# Reading an Interface: A Minibinder on a Flavodoxin-like Domain

Target, a flavodoxin-like domain-containing protein from Paraburkholderia: MQDRPRILVVCFSRSGTTQRLADMLAATLPADCETLYEREGPRWRSGTRGYARSIVDVIAHRRANLRPTMHDPSHYDIVVVGTPVWASCASTPVATWLAAHHRQFRHVAFFCSLGGRGSEKAFEQMHASVGLSPLATCAVTGADLRAGREHALVNEFAHKIRHRLATLETIEWTM

Starting design, a 79-residue minibinder: QEPPTLLEAIAFALKSKDVALFEKLFAEYERNGGSDEDMDAEMREEFGDEDEDIDADLDEDPDSPMGKRVRALAASLDQ

Structure prediction before any mutation:
């Protein structure tokens, strides 16, 4: 019972908001953190063309061209996945990564950043893609960020994750 | 009724999930020398003013009155 659970936080961020949430979470749990990068580079998602491309990629269910990741999800007790919400879906890089790696997950949790709506549908999509119910979810809106509530939301989310993992570990030992 | 602007038609094509129509209209916009600034303003108006996320539903009906106007505009580009 002395072993700390191994937690991996994985995210994509276009402008840094989701990355900041992922960094706070990884420091709080604690966890290793993997940021998804596309081979085309950051300009691929920026500007007028990048914005339109992002919408098109969601509509057409396109895959992102991801750089190799550095962490093996199968070495972790839980993978915590963070994404901006793109038209009520996970971002294309996150959707691509989930489709490629979901068979390696033991447990998952999800978080997102969003303007004001679509988190529930995005989490439903992510759930369907991985085939696992998340142990916890956390949505941080633009209003939450303007009000400075993100620290409390991330801390509550981190606490719920650790509580749920501790409960599952206890059950496994008694079975 | 007056045809939609090319920018309005582009936004509608995306909201109705018609990628082929979007690509046709976007190419025409670029061919006409359309500004990136005007396109960025349209995208922010229709899909949210946040850089990180895209805050819109993609649920426009292609058979709506606007959808018919957009298809008519697109058809006129084949002339």
């Amino acid at each position: 019972m002395q072993d700390r659970p191994r937690i991996l936080v994985v995210c994509f961020s276009r402008s840094g908001t989701t990355q900041r949430l992922a960094d706070m979470l990884a420091a709080t749990l604690p966890a290793d953190c993997e940021t998804l990068y596309e081979r085309e580079g950051p300009r691929w998602r920026s500007g007028t063309r990048g914005y339109a491309r992002s919408i098109v990629d969601v509509i057409a269910h396109r895959r992102a061209n991801l750089r190799p990741t550095m962490h093996d999800p199968s070495h972790y007790d839980i993978v915590v996945v963070g994404t901006p919400v793109w038209a009520s879906c996970a971002s294309t890089p996150v959707a691509t990564w989930l489709a490629a790696h979901h068979r390696q997950f033991r447990h998952v949790a999800f978080f997102c950043s969003l303007g004001g709506r679509g988190s529930e549908k995005a989490f439903e999509q992510m759930h369907a893609s991985v085939g696992l119910s998340p142990l916890a979810t956390c949505a941080v809106t633009g209003a939450d960020l303007r009000a400075g509530r993100e620290h409390a939301l991330v801390n509550e989310f981190a606490h719920k994750i650790r509580h749920r993992l501790a409960t599952l570990e206890t059950i496994e030992w008694t079975m | 009724q007056e045809p939609p602007t090319l920018l309005e038609a582009i936004a509608f094509a995306l909201k109705s999930k018609d990628v082929a129509l979007f690509e046709k209209l976007f190419a025409e916009y670029e061919r006409n020398g359309g500004s990136d600034e005007d396109m960025d303003a349209e995208m922010r108006e229709e899909f949210g003013d946040e850089d990180e996320d895209i805050d819109a539903d993609l649920d426009e009906d292609p058979d709506s009155p606007m959808g018919k106007r957009v298809r008519a505009l697109a058809a006129s580009l084949d002339q």

The site on the target centers on a helical stretch from Thr48 to Ala60, which offers greasy residues (Tyr51, Ala52, Ile55, Val56, Ile59) beside the positive charge of Arg49. Around it lie Arg62, the Pro84 to Ser88 segment with Trp86, and loops holding Arg14, Ser15 and Gly115 to Arg117. The binder covers the helix with its own helices 1 to 3 and reaches the loops with its residues 48 to 58.

All structures, and all gains, losses and neutral results below, are computed, not measured. Each mutant is compared with the template, the best design so far.

## The binder loop, residues 51 to 58

Q: In the binder's loop, what does Glu52→Gly/Leu58→Phe do?

A: It gives a predicted loss, so the template stays. Glu52's side chain hydrogen-bonds with the target's Ser13, Ser15 and Thr18; Gly52 only grazes Ser15, Pro84 and Ser113. Phe58 keeps Ala87 but trades Ile59 for Ile55. Glycine has no side chain to replace those polar contacts, which probably matters, though the two mutations are not separated.

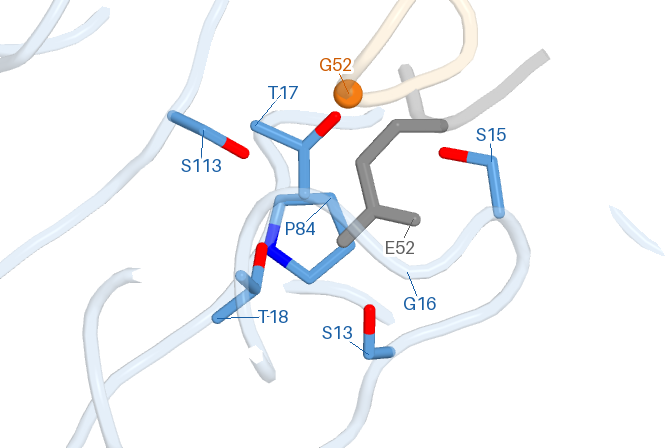
Glu52→Gly close-up, with the old side chain gray, the new one orange and target residues, including Ser13, Ser15 and Thr18, blue. Dashes in these pictures mark polar contacts in a single prediction; the text goes by what most predictions agree on, which may be fewer bonds.

Q: What happens with Asp51→Met/Glu52→Ala, two neighbors in that loop?

A: This mutant is also a predicted loss, and the template is unchanged. Asp51 had a backbone hydrogen bond to the target's Arg14; Met51 rests on Thr48 and Tyr51 instead. Ala52 keeps only a backbone hydrogen bond to Arg14. Alanine is too small and nonpolar to replace Glu52's side-chain bonds, a likely part of the cost.

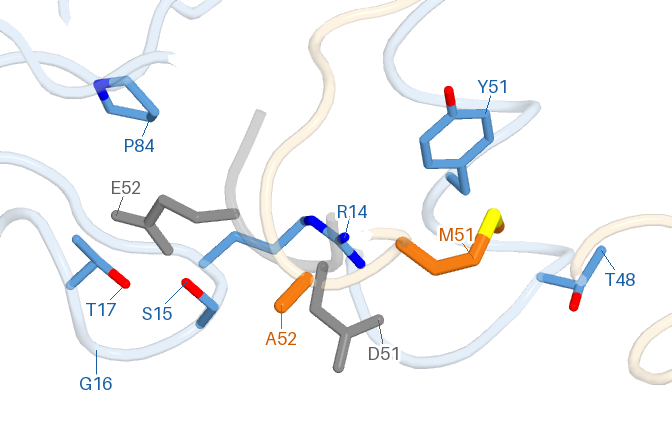
Glu52→Ala and Asp51→Met close-up, with target residues including Arg14, Ser15, Thr48 and Tyr51.

Q: How does Asp55→Tyr, further along the loop, fare?

A: A predicted loss follows from this single mutation, and Asp55 remains in the template. Asp55 sits against the target's Gly115 and forms a salt bridge with Arg117, whereas Tyr55 makes only slight contact with Arg117. The likely reason is charge: neutral tyrosine cannot form that salt bridge.

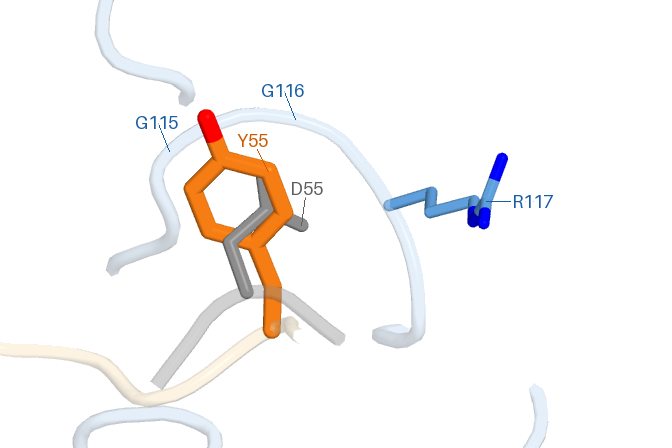
Asp55→Tyr close-up, with target residues Gly115, Gly116 and Arg117.

## Helix 3 at position 39

Q: What does Met39→Asn do on the binder's helix 3?

A: The result is a predicted loss, and Met39 stays. Met39 lies against the target's Thr48, while Asn39 has no lasting contact with the target. Met43 moves onto Thr48, but backbone hydrogen bonds from Asp36 to Thr48 and from Gly48 to Tyr51 disappear. Asparagine is shorter and more polar than methionine, which may explain the lost packing.

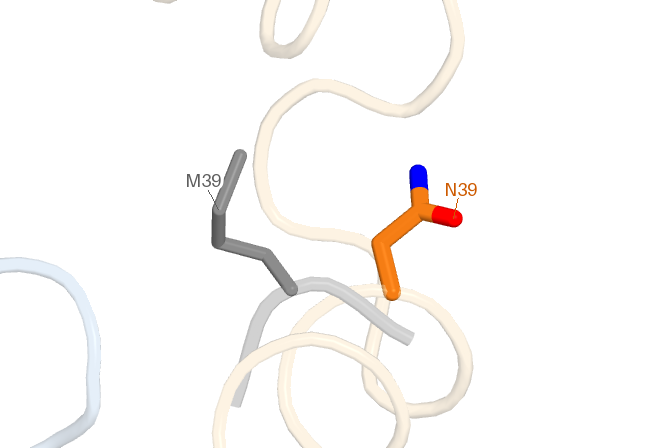
Met39→Asn close-up, with the old binder laid onto the new pose and no target residue close enough to be drawn.

## Loop residues and their helical neighbors

Q: What is the effect of Ile54→Pro/Asp55→Asn in the loop?

A: The mutant shows a predicted loss, so neither mutation is kept. Ile54 touches the target's Tyr51, Ser54, Ile55 and Trp86; Pro54 keeps only Ile55 and Trp86, plus one of two backbone hydrogen bonds. Asn55's side chain bonds to the backbone of Ser88 and Arg117, but the salt bridge with Arg117 is gone. The lost contacts may outweigh the new ones; which mutation costs more is unknown.

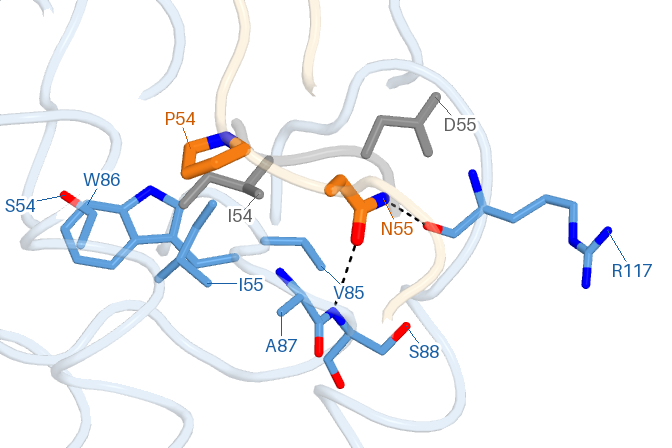
Ile54→Pro and Asp55→Asn close-up, with target residues including Ile55, Val85, Trp86 and Arg117.

Q: What if two acids change, Asp40→Met in helix 3 and Asp57→Leu in the loop?

A: There is a large predicted loss, and the template holds. Asp40 merely brushes the target's Thr48, and Asp57 brushes Ser88 and Arg117. The mutant's placement on the target is not modelled with confidence, so its contacts cannot be read. Such light starting contacts do not explain so big a drop.

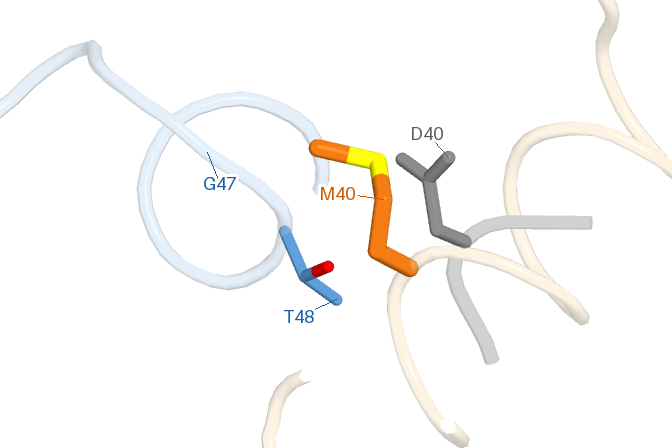
Asp40→Met close-up, with target residues Gly47 and Thr48.

Q: And Lys17→Gln/Glu52→Pro, both in binder loops?

A: Again the predicted loss is large, and both original residues stay. Lys17 lies along the target's Ile59, and Glu52 bonds with Ser13, Ser15 and Thr18. The model gives no trustworthy placement for the mutant. Proline cannot supply glutamate's charged, polar side chain, a plausible factor, but the pair leaves the blame unassigned.

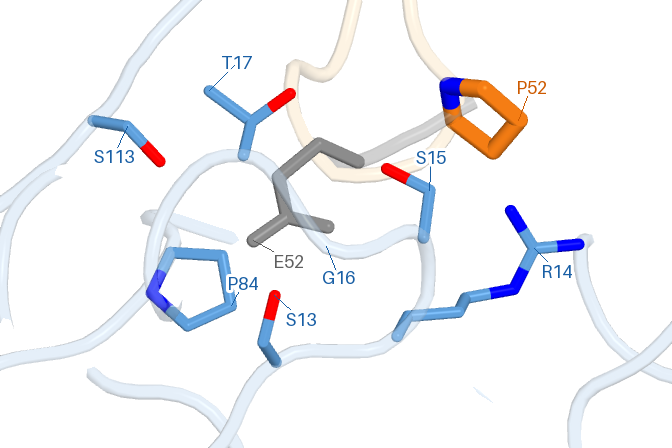
Glu52→Pro close-up, with target residues including Ser13, Arg14, Ser15 and Thr17.

## Helices 2 and 3 beside Thr48 and Arg49

Q: What does Phe26→Met/Met39→Phe do, one mutation on each helix?

A: It brings a large predicted gain, and this mutant becomes the template, carrying Met26 and Phe39. Phe26 had packed against the target's Arg49, which Met26 only skims. Phe39 now covers both Thr48 and Arg49, where Met39 reached Thr48 alone. Asp40 also gains a hydrogen bond to Thr48, although Phe47 loses its backbone bond to Tyr51. The broad aromatic ring at 39 may help, but this pair cannot show which mutation matters.

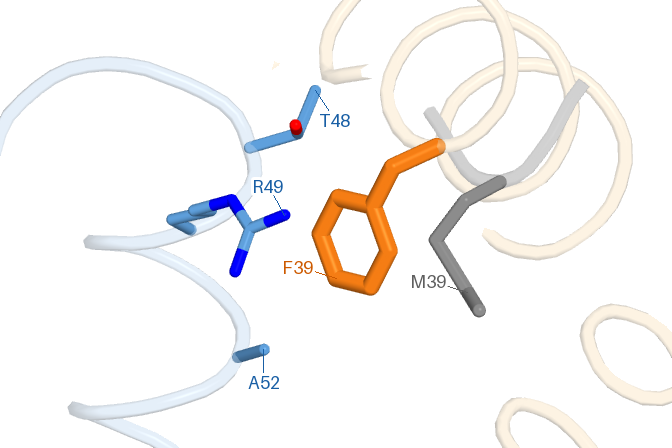
Met39→Phe close-up, with target residues Thr48, Arg49 and Ala52.

## The loop again, around Glu52

Q: What does Glu52→Phe do, paired with Leu73→Lys on helix 4?

A: The pair gives a large predicted loss, and the template is kept. Phe52 leaves the polar group around the target's Ser13, Ser15 and Thr18 for Tyr51 and Ile55. Residue 73 has no lasting target contact before or after. A greasy ring cannot replace glutamate's hydrogen bonds, the probable weakness here.

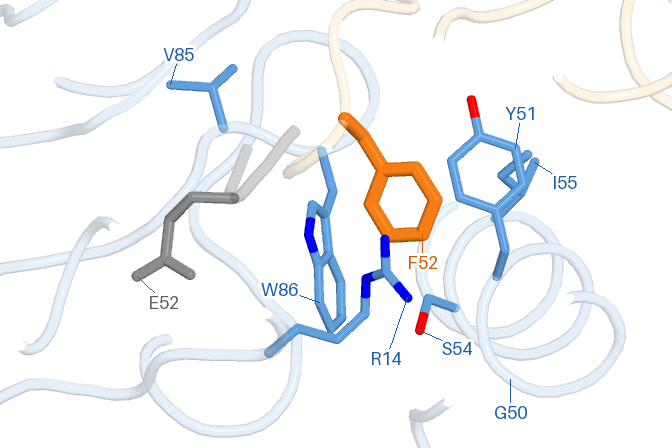
Glu52→Phe close-up, with the old binder laid onto the new pose and target residues including Arg14, Tyr51, Ile55 and Trp86.

Q: How about Glu52→Tyr/Ile54→His?

A: This mutant too has a large predicted loss, and both template residues remain. In the template, Glu52 holds its polar network and Ile54 sits among the target's Tyr51, Ser54, Ile55 and Trp86. The mutant has no reliable modelled placement. Histidine is more polar than isoleucine and may suit that greasy surface less well, but the pair does not isolate it.

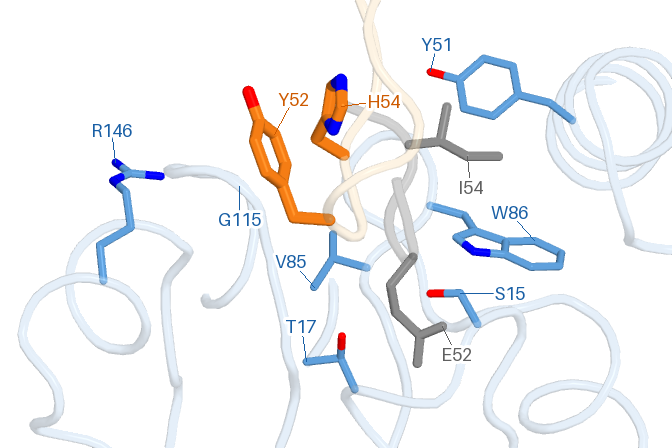
Glu52→Tyr and Ile54→His close-up, with the variant laid onto the earlier design's pose and target residues including Ser15, Tyr51, Val85 and Trp86.

## Two aromatics of helix 3

Q: What do Phe39→Gln and Phe47→His do together?

A: Together they cause a large predicted loss, leaving both phenylalanines in place. Phe39 packs against the target's Thr48 and Arg49, and Phe47 against Tyr51 and Ile55. With the mutant's position uncertain, no new contacts can be trusted. Both replacements are more polar, which probably weakens packing on this surface.

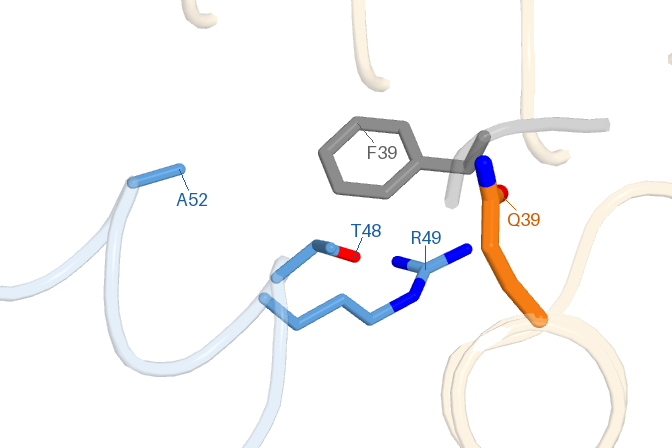
Phe39→Gln close-up, with the variant laid onto the earlier design's pose and target residues Thr48, Arg49 and Ala52.

## Loop positions 52, 54 and 58

Q: What does Glu52→Asn/Leu58→Ile do?

A: A large predicted loss results, and the template does not change. Leu58 touches the target's Ile55 and Ile59, while Glu52 keeps its bonds with the serines and Thr18. The mutant's pose is again unreliable. Asparagine is polar but shorter and uncharged, so it may not replace glutamate; the contribution of Ile58 remains unknown.

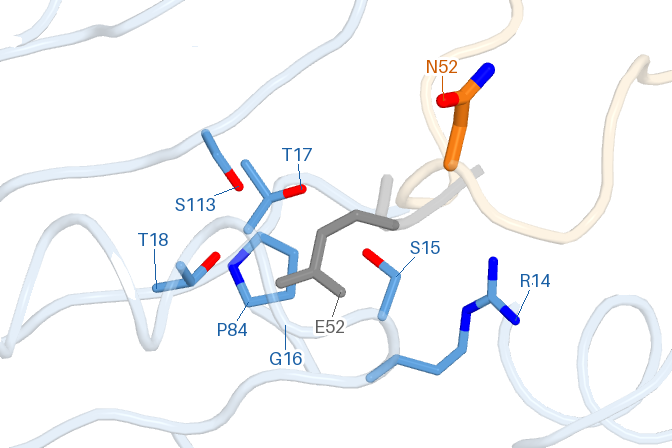
Glu52→Asn close-up, with target residues including Arg14, Ser15, Thr18 and Pro84.

Q: What does Ile54→Pro do by itself on the current template?

A: Now there is a predicted gain, and Pro54 joins the template. Pro54 keeps the target's Tyr51, Ile55 and Trp86 and the backbone hydrogen bond with Ala87, while losing Ser54 and the backbone bond with Val85. Glu50 and Glu52 gain backbone bonds to Arg14, though Glu52 loses Ser13. Proline's rigidity may favor this loop shape. In the earlier pair with Asn55, on a different template, Pro54 lost Tyr51.

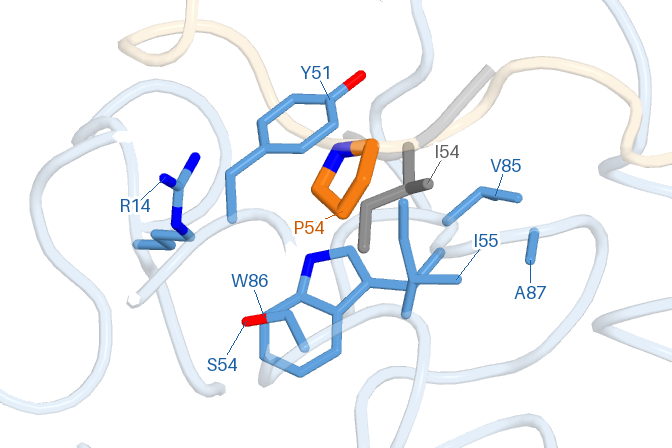
Ile54→Pro close-up, with target residues including Arg14, Tyr51, Ile55, Trp86 and Ala87.

## Position 39 and its helix 2 neighbor

Q: What does Phe39→Met do, with Met26 still in place?

A: It is a predicted loss, so Phe39 stays. Met39 only grazes the target's Thr48 and no longer packs on Arg49, and Asp40 stops packing on Thr48. This mutation isolates position 39: phenylalanine is favored over methionine here, probably because its flat aromatic face covers more of the surface.

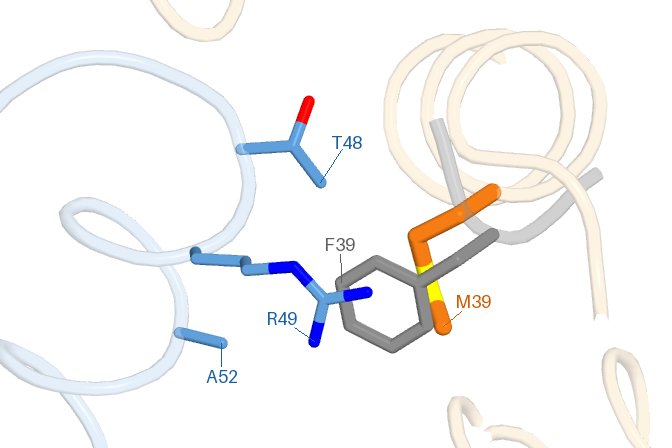
Phe39→Met close-up, with target residues Thr48, Arg49 and Ala52.

Q: What does Phe22→Lys in helix 2 do alongside Phe39→Leu in helix 3?

A: The predicted loss is large, and neither mutation is carried forward. Phe22 packs on the target's Val56, and Phe39 on Thr48 and Arg49. The mutant lacks a dependable pose. Lysine would bring a charge to a greasy patch, a likely penalty, but leucine's share cannot be separated.

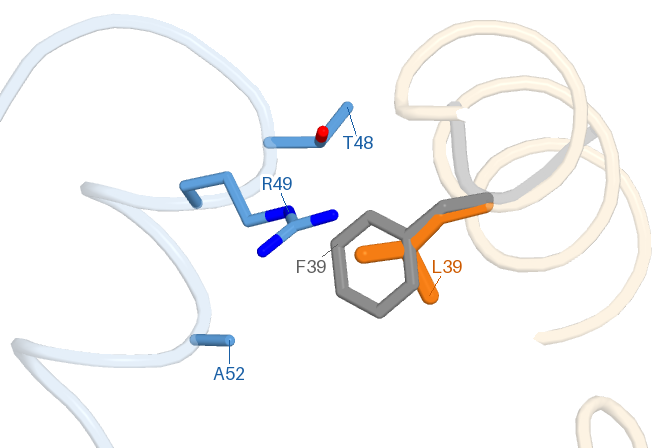
Phe39→Leu close-up, with the variant laid onto the earlier design's pose and target residues Thr48, Arg49 and Ala52.

## The loop's two ends and helix 2

Q: What does Glu50→Leu/Asp55→Asn do in the loop?

A: The pair yields a predicted gain, and the template now carries Leu50 and Asn55. Leu50 keeps its backbone hydrogen bond to the target's Arg14 and its packing on Thr48 and Tyr51. Asp55's side chain had bonded to the backbone of Gly115; Asn55's bonds to the backbone of Ala87, Ser88, Gly115 and Arg117. Asparagine's neutral, polar side chain seems well suited to these backbone groups, though Leu50 may share the credit.

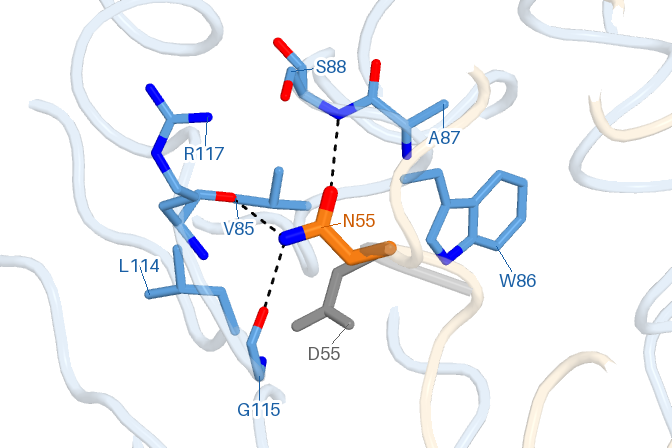
Asp55→Asn close-up, with target residues including Val85, Ala87, Ser88, Gly115 and Arg117.

Q: What does Glu30→Pro in helix 2 do with Asp51→Glu in the loop?

A: This mutant has a large predicted loss, and the template stands. Glu30 forms a salt bridge with the target's Arg49, while Asp51 only skims Arg14 and Ser15. No confident placement emerges for the mutant. Proline fits poorly within helices and cannot pair with Arg49, so it is the likelier culprit, though not proven.

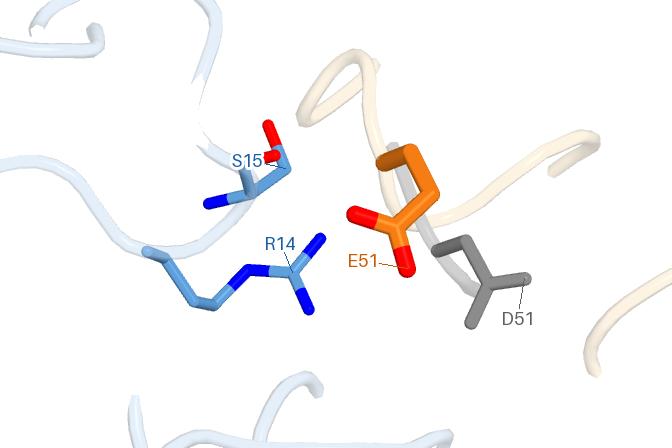
Asp51→Glu close-up, with target residues Arg14 and Ser15.

## The final interface

The best design overall is the Leu50/Asn55 mutant, which also carries Met26, Phe39 and Pro54. It is a large predicted gain over the start.

Final design: QEPPTLLEAIAFALKSKDVALFEKLMAEYERNGGSDEDFDAEMREEFGDLDEDPNADLDEDPDSPMGKRVRALAASLDQ

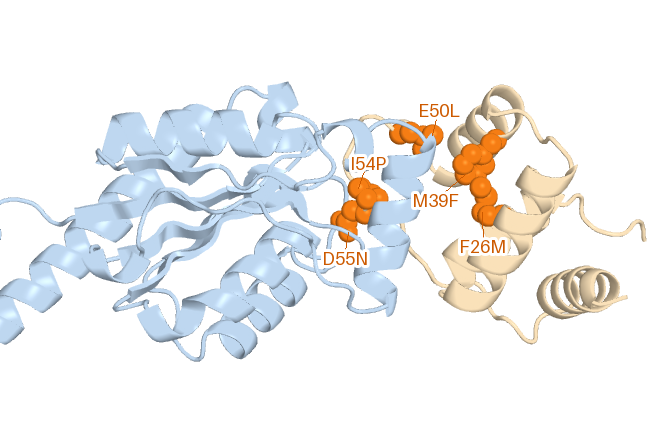
The whole final complex, with the target pale blue, the binder pale orange and the side chains that differ from the start shown as orange spheres.

## What this target wants from a binder

The predictions favor greasy side chains over the target's helix. Leu14, Val19, Phe22, Phe47 and Leu58 cover Ala52 to Ile59, and the mutants that put lysine at 22 or histidine at 47 lose, though always with a second mutation. Position 39 wants phenylalanine against Thr48 and Arg49: methionine loses on its own, and glutamine and leucine lose in pairs.

Acids suit the arginines. In the final model, Glu23 pairs with Arg62, and Glu30 and Asp36 with Arg49; proline at 30 is best avoided.

In the loop, proline at 54 is favored over isoleucine on the improved template, but not in the earlier pair with Asn55, so context counts. At 55, asparagine works alongside Leu50 and Pro54, while tyrosine loses. Glutamate at 52 is the safest choice: glycine, alanine, proline, phenylalanine, tyrosine and asparagine all lose there. Each came with another mutation, however, and the final model lists only a backbone bond from Glu52 to Arg14, so its side chain's role remains uncertain.